# Designing a minibinder against phenylacetic acid degradation b

Our target is the bacterial protein phenylacetic acid degradation b. The site is one face of its β-sheet and the edge of a strand near its C-terminus.

Target sequence: MAGGNAENKIYEVFARRKYEDSLTHIGNVTAPDDELAAVYARSIYDEWTWLEMVVVPRQSLIPVIEPA

Starting 93-residue minibinder: SLSEEERRERIERILEETLGNEEKLKKLLESLGIKDLDYPKDVSINEFILSNSDSGEVRMTVKGKNYSLYWFAEEEDNRVEVYFFLREREPSN

Computed backbone of the complex, before any changes:
Amino acid sequence: MAGGNAENKIYEVFARRKYEDSLTHIGNVTAPDDELAAVYARSIYDEWTWLEMVVVPRQSLIPVIEPA
Amino acid sequence: SLSEEERRERIERILEETLGNEEKLKKLLESLGIKDLDYPKDVSINEFILSNSDSGEVRMTVKGKNYSLYWFAEEEDNRVEVYFFLREREPSN
């Protein structure tokens, strides 16, 4: 969903090459919405034929951070 | 500018402390959307999978459903951050 002034978000990209593989974090993309994030991810990370590729907004992830 | 060994040790410590501590794992799963969790009765960790040095998957059963807890690690300013997301696995047909 795009707002009136589209704001870019970071999406983390996970993918696997084979059915028996686990999804692996391969990088990130910056995009204004989920649909464009998926398009950008497939365009940028096109070195392999991926069986599955998932984009996840970083804001949906829960961080655990070492204390300062 | 952690060495590779230092980064790996910190990732392992974060994972052990988070996944091996009842209250921390409960809090994490609740933050990821699991409601009314009665740990430890409701949670069974089934498998740990390393995808590479900075990414992996923990397969678990939570309240009778199969989940994958994916994680990846990132270094920022000599601190390690581990990010988690939870994805329910569908039974295969």
């Amino acid at each position: 969903m795009a707002g009136g002034n589209a704001e870019n978000k970071i999406y983390e990209v996970f993918a696997r090459r084979k059915y028996e593989d686990s999804l692996t974090h391969i990088g990130n993309v910056t995009a204004p919405d989920d649909e464009l994030a998926a398009v950008y991810a497939r365009s940028i990370y096109d070195e392999w034929t991926w069986l599955e590729m998932v984009v996840v907004p970083r804001q949906s992830l829960i961080p655990v951070i070492e204390p300062a | 500018s952690l060495s590779e060994e230092e980064r790996r040790e910190r990732i392992e410590r974060i994972l052990e402390e988070t996944l091996g501590n009842e209250e921390k794992l409960k809090k994490l799963l609740e933050s990821l959307g699991i409601k009314d969790l009665d740990y430890p009765k409701d949670v069974s960790i089934n498998e740990f999978i390393l995808s590479n040095s900075d990414s992996g998957e923990v397969r678990m059963t939570v309240k009778g459903k199969n989940y994958s807890l994916y994680w990846f690690a990132e270094e920022e300013d000599n601190r390690v951050e581990v990010y988690f997301f939870l994805r329910e696995r569908e039974p295969s047909n």

In the starting model, binder strand 4 pairs with the target's backbone from Ile62 to Glu66, with helices 1 and 2 alongside. Every structure and outcome here is a computer prediction, with no laboratory measurement behind it. Each mutant is made from, and compared with, the current lead, initially the starting design. All mutations are in the binder.

## The paired strands and their surroundings

Problem: L28E with I49L: keep or toss, going by predicted binding?

Solution: Toss; predicted binding worsens. Binder Leu28 rests on target Ile62, while binder Ile49 only grazes target Ser22. The mutant cannot be placed reliably, perhaps because a charged glutamate makes a poor partner for isoleucine, though the two mutations are not tested apart.

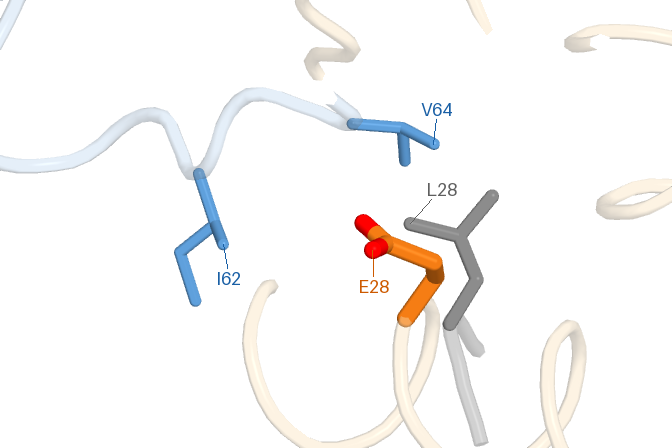
L28E near target Ile62 and Val64, with the old side chain gray, the new one orange and target residues blue. These views use one predicted model apiece and draw its polar contacts as dashes; the text counts only contacts that most of the models share.

Problem: Sort the combination R13K, F72M, R79P and F84K by prediction: stronger binder, weaker binder or no change?

Solution: A far weaker predicted binder, with no dependable pose. In the lead, Arg13 and Arg79 bond to target Glu66, binder Phe72 covers the sheet, and binder Phe84 meets target Val64. Lysine brings charge to that last, nonpolar contact, and proline may distort strand 4.

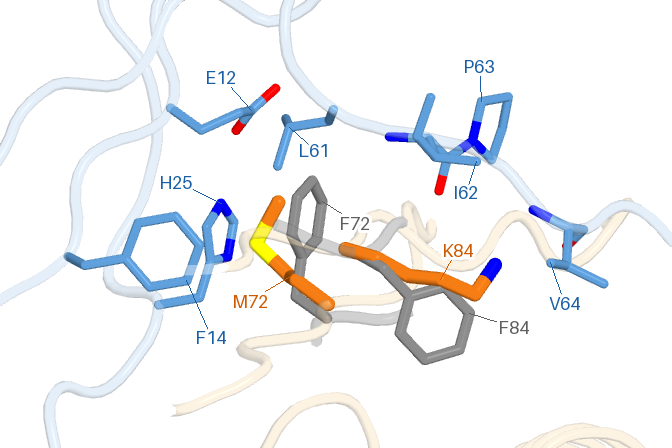
F72M and F84K overlaid on the lead's pose, near target Phe14, His25 and Val64.

Problem: Would you expect Y70V with V82F to loosen the binder's hold?

Solution: Yes, the modelled hold loosens greatly. The lead's Tyr70 lies against target Leu23, and its Val82 pairs with the backbone of target Val64. The mutant's placement is uncertain; valine may fall short of the leucine, or phenylalanine may crowd the paired strands.

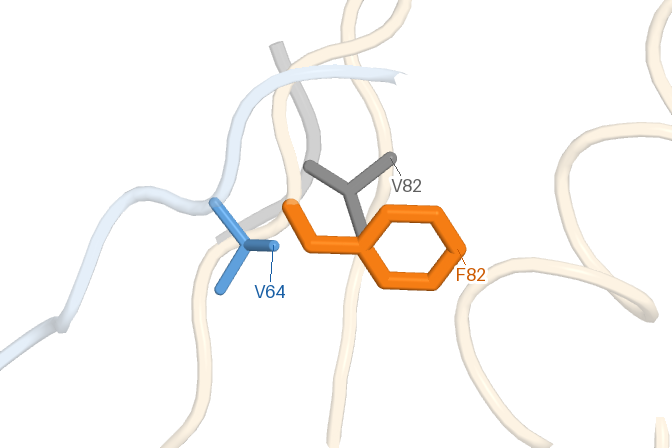
V82F beside target Val64.

Problem: Would L32K, N46K, F72L and V80I together be predicted to mature affinity?

Solution: No, computed affinity erodes sharply, and no clear pose emerges. The lead's Leu32, Phe72 and Val80 meet the target's Ile62, sheet face and Glu66 respectively; binder Asn46 has no steady partner. Lysine beside the nonpolar isoleucine is one plausible cause.

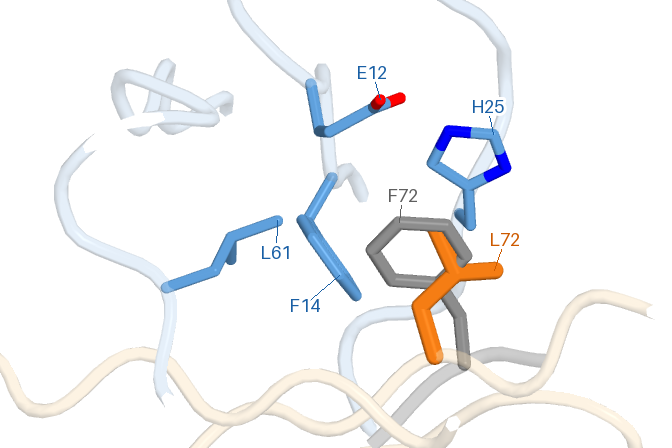
F72L among target Glu12, Phe14, His25 and Leu61.

Problem: I14R with Y70D: does the prediction say keep or toss?

Solution: Toss; predicted binding is much worse. Binder Ile14 sits against target Val64 and Glu66, and binder Tyr70 against target Leu23. Both become charged, which probably makes them costly to bury, although the mutant gives no trustworthy structure to inspect.

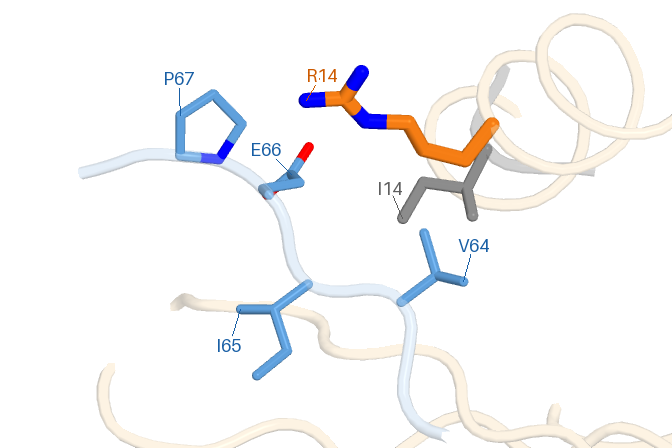
I14R overlaid on the lead's pose, near target Val64 and Glu66.

Problem: Which predicted bin takes R10E, L32Y, E57Q and V80P together: stronger, weaker or unchanged?

Solution: Much weaker, as computed, with the pose unresolved. Binder Arg10 forms a salt bridge with target Glu66, which glutamate would likely repel. Binder Val80 pairs with that residue's backbone, and proline lacks the amide hydrogen used in strand pairing. The partners of target Ile62 and Ser22 also change, so blame stays uncertain.

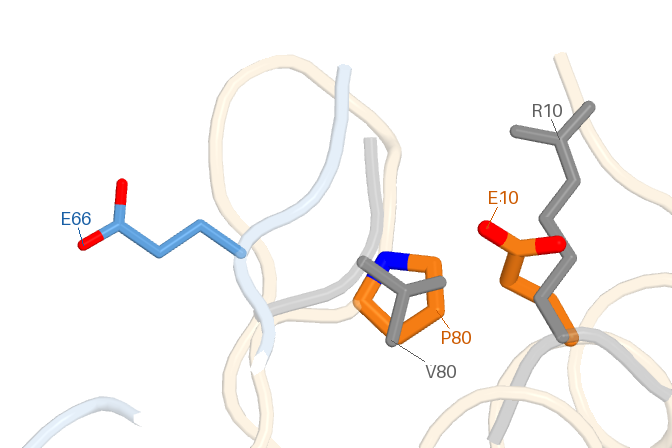
V80P and R10E around target Glu66.

## The sheet face and its neighbouring loop

Problem: Should S51L, N78Y and F85G be expected to loosen the hold?

Solution: Yes, the predicted hold loosens severely, leaving no reliable pose. Binder Ser51 hydrogen-bonds to target Leu23 and Thr24, while binder Asn78 merely brushes target Glu66. Binder Phe85 covers target Phe14, Val56 and Leu61, a hydrophobic patch that glycine would presumably leave bare.

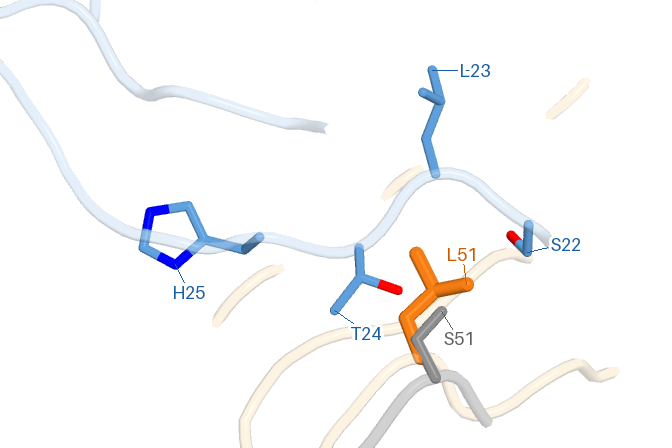
S51L overlaid on the lead's pose, near target Leu23 and Thr24.

Problem: Do S31N, Y70E, F72I and Y83Q count as affinity-maturing in the model?

Solution: No, modelled affinity falls steeply. Binder Ser31 touches target Ile62, and the three aromatic rings cover target residues including Leu23, Phe14 and Pro63. The mutant's contacts cannot be read with confidence, but losing all those rings probably strips away much of the nonpolar packing.

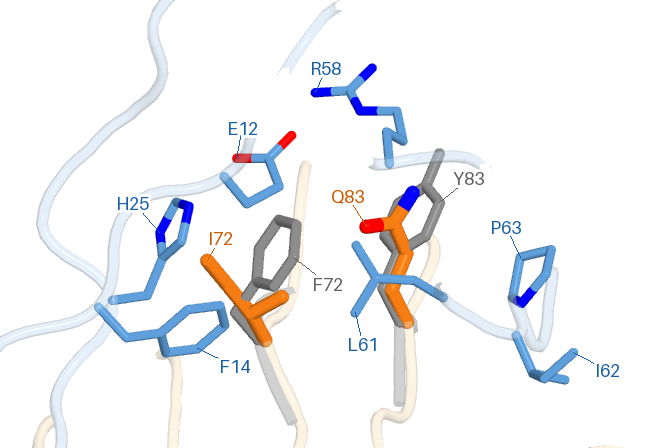
F72I and Y83Q overlaid on the lead's pose, near target Phe14, Leu61 and Pro63.

Problem: S55T with Y83F: keep or toss, on computed binding?

Solution: Keep; computed binding improves, and this becomes the current lead. Binder Thr55 retains serine's hydrogen bond to the backbone of target His25 and adds packing against target Thr24 and His25. Binder Phe83 meets target Arg58, Leu61 and Pro63 as tyrosine does, suggesting the hydroxyl is dispensable. Either mutation could supply the gain, which comes despite binder Ser51 losing its hydrogen bonds to the target.

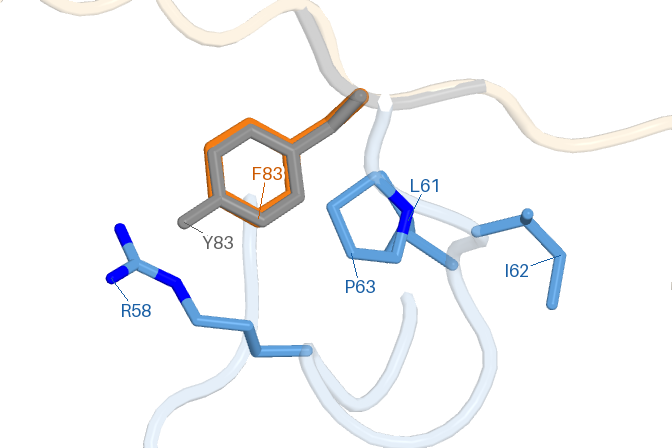
Y83F with target Arg58, Leu61 and Pro63.

Problem: Sort the mutant R7L, I34V, S51T and R87M: predicted stronger, weaker or no change?

Solution: A stronger predicted binder, so all four carry forward. Binder Met87 gives up arginine's salt bridge with target Glu52 and settles on target Val54, while binder Arg89 takes over the bridge, albeit near target Arg16. This may add hydrophobic contact while preserving a charge pair. Binder Thr51 touches target Thr24 more lightly than serine does, and binder positions 7 and 34 still make no steady contact.

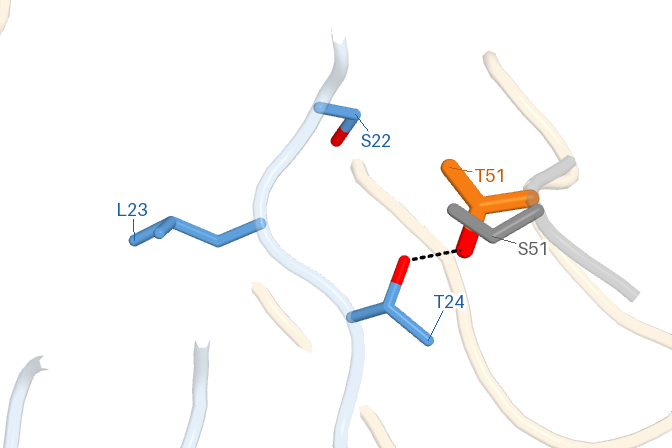
S51T near target Ser22, Leu23 and Thr24.

## Binder strands 3 and 4

Problem: Would you expect F72Y with R79L to loosen the current lead's hold?

Solution: Yes, the computed hold is far looser. Binder Tyr72 gains a hydrogen bond to target Glu12 but loses phenylalanine's packing on target Phe14 and Leu61. Binder Leu79 loses arginine's contacts with target Ile65, Glu66 and Ala68, and binder Val80 drops a hydrogen bond. The new bond apparently cannot repay these losses.

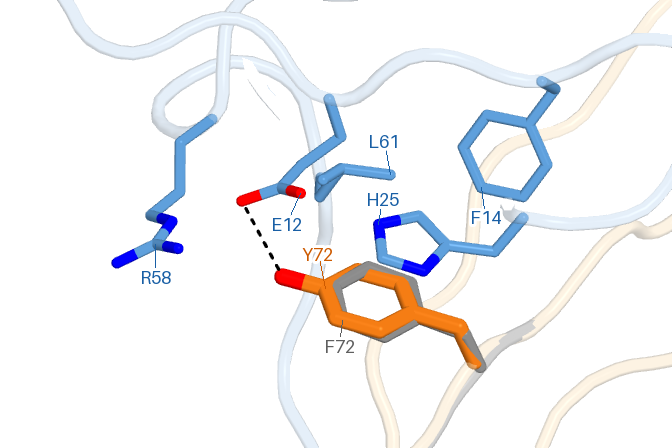
F72Y among target Glu12, Phe14, His25 and Leu61.

Problem: Would T51D, Y70V and V80R mature the predicted affinity?

Solution: No, predicted affinity erodes badly, and the pose becomes uncertain. Binder Thr51 hardly reaches the target, but binder Tyr70 covers target Phe14 and Leu23, and binder Val80 lies along target Glu66. Losing the ring, or a valine well suited to strands, could explain it.

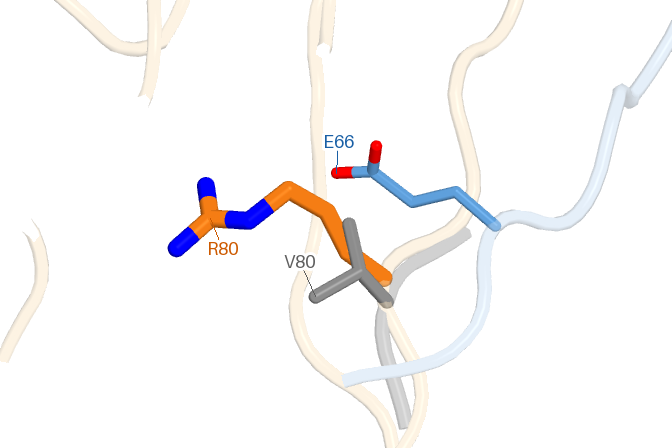
V80R beside target Glu66.

Problem: E74W with F84Y: keep or toss, on modelled binding?

Solution: Toss; modelled binding worsens greatly, with no convincing pose. Binder Glu74 sits near the like-charged target Glu12 but forms a salt bridge with target Arg58, which tryptophan cannot do. Where binder Phe84 meets target Val64, the added hydroxyl may also be hard to bury.

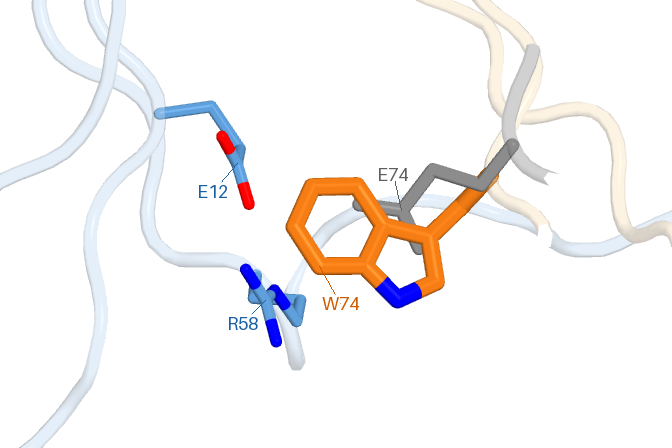
E74W with target Glu12 and Arg58.

Problem: Where does the prediction put Y70N, E81N and F85Q together: stronger, weaker or unchanged?

Solution: Far weaker, by prediction. The lead's Tyr70 and Phe85 share the hydrophobic surface around target Phe14, and its Glu81 lies over target Pro63 and Ile65. Smaller, polar amides probably cover these surfaces poorly, though the mutant's own contacts are unresolved.

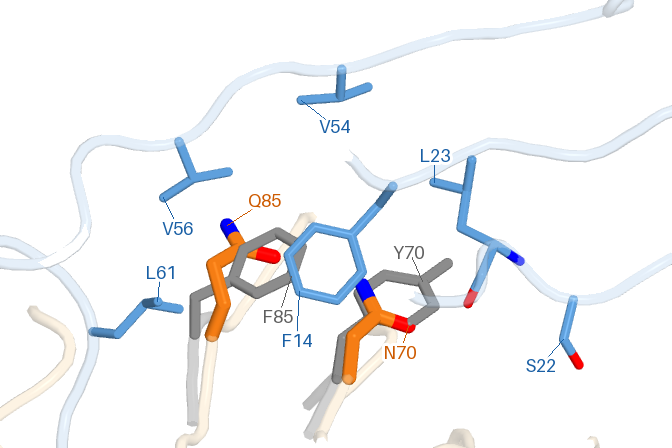
F85Q and Y70N near target Phe14, Leu23, Val56 and Leu61.

## The rim and the centre

Problem: Would you expect S31G with N52G to loosen the hold?

Solution: No, the predicted hold tightens, and both join the current lead. Binder Gly31 gives up most of serine's contact with target Ile62. Binder Gly52 just reaches target Thr24, where asparagine has no steady contact, and binder Arg89 gains packing on target Leu23. Glycine may let the backbone settle differently, but the contacts offer no clear explanation.

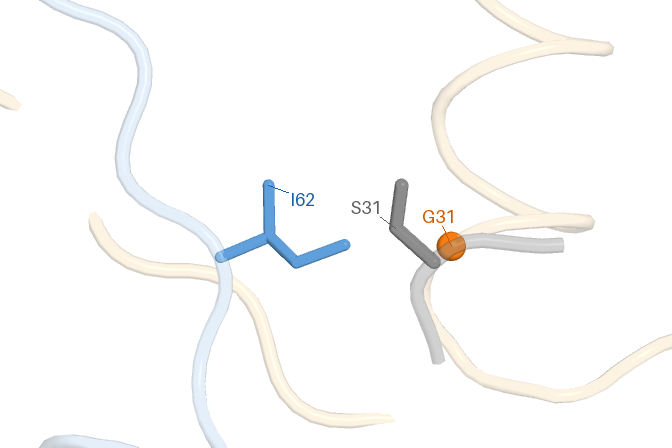
S31G beside target Ile62.

Problem: Are L50F, E57Q and K63R affinity-maturing, as computed?

Solution: Yes, computed affinity matures, and all three carry forward. Binder Gln57 keeps glutamate's hydrogen bond to target Ser22, while binder positions 50 and 63 make no steady contact before or after. Binder Thr51 loses packing on target Thr24. These contacts do not account for the gain.

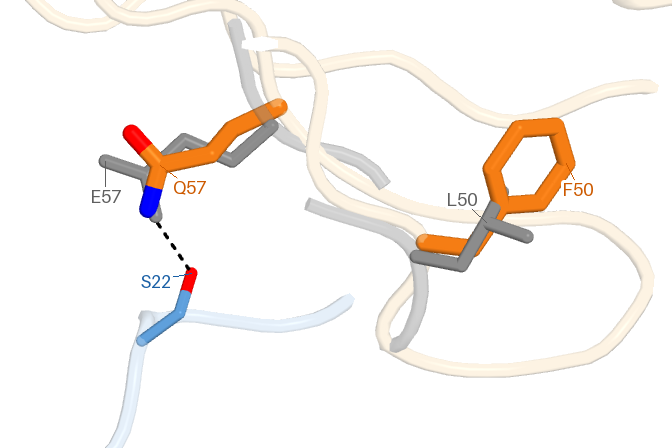
E57Q and L50F, shown with target Ser22.

Problem: E74T, V80A, F84L and F85I: keep or toss, on predicted binding?

Solution: Toss; predicted binding is far worse, and placement is unreliable. Threonine forfeits the salt bridge to target Arg58. The other mutations shrink side chains lying against the target's Glu66, Val64 and Phe14 patch, so size and shape may matter as well as hydrophobicity.

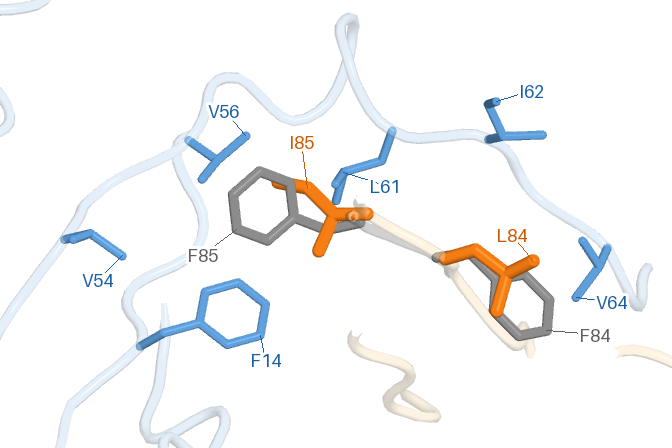
F85I and F84L near target Phe14, Val56, Leu61 and Val64.

Problem: Sort the combination G31E, S44D, F72L and V80I: predicted stronger, weaker or no change?

Solution: Essentially no predicted change, so the current lead stays. Binder Glu31 gains packing on target Ile62, and binder position 44 still has no steady partner. Binder Leu72 keeps target Glu12 and His25 while trading target Leu61 for Phe14, and binder Ile80 preserves the bonds to target Glu66. Losses elsewhere, including binder Thr55's hydrogen bond, may offset any gains. Tolerance of F72L and V80I here points to L32K or N46K in the earlier mutant, although the backgrounds differ.

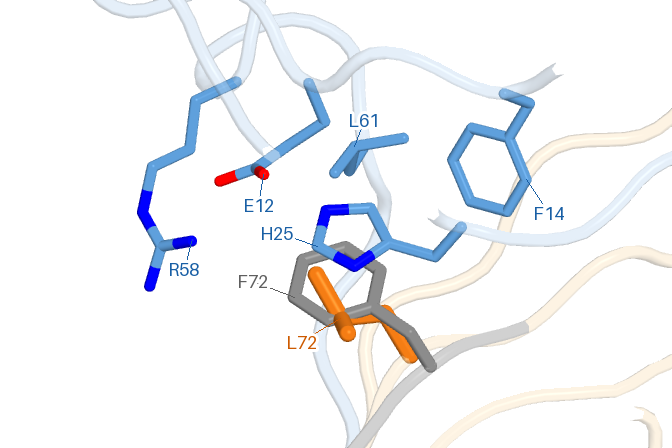
F72L with target Glu12, Phe14, His25 and Leu61.

## The whole interface

The best design carries R7L, S31G, I34V, L50F, S51T, N52G, S55T, E57Q, K63R, Y83F and R87M, and is predicted to bind far better than the start.

Final sequence: SLSEEELRERIERILEETLGNEEKLKKLLEGLGVKDLDYPKDVSINEFIFTGSDTGQVRMTVRGKNYSLYWFAEEEDNRVEVFFFLMEREPSN

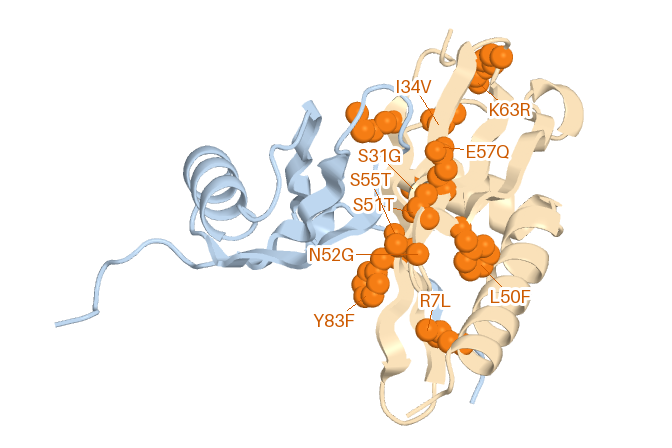
The final complex, with the target pale blue, the binder pale orange and side chains that differ from the start as orange spheres.

What does this target want? The predictions favor an unbroken strand whose Val80, Val82 and Phe84 pair with target Glu66, Val64 and Ile62. They favor nonpolar binder residues at 14, 28 and 32 beside that edge, with binder Arg10 and Arg79 engaging target Glu66.

Across the sheet, they favor large hydrophobic side chains: binder Tyr70, Phe72, Phe83 and Phe85, with leucine at 72 and isoleucine at 80 tolerated in one combination. Salt bridges flank this packing, from binder Glu74 to target Arg58 and from binder Arg89 to target Glu52. The rim is more forgiving, and the favored mutants put threonine at binder positions 51 and 55, glycine at 31 and 52, and glutamine at 57.

The predictions disfavor proline in the pairing strand, charge in place of hydrophobic packing, and small or polar replacements for the central rings. Because every mutant combines mutations, each of these preferences remains an inference.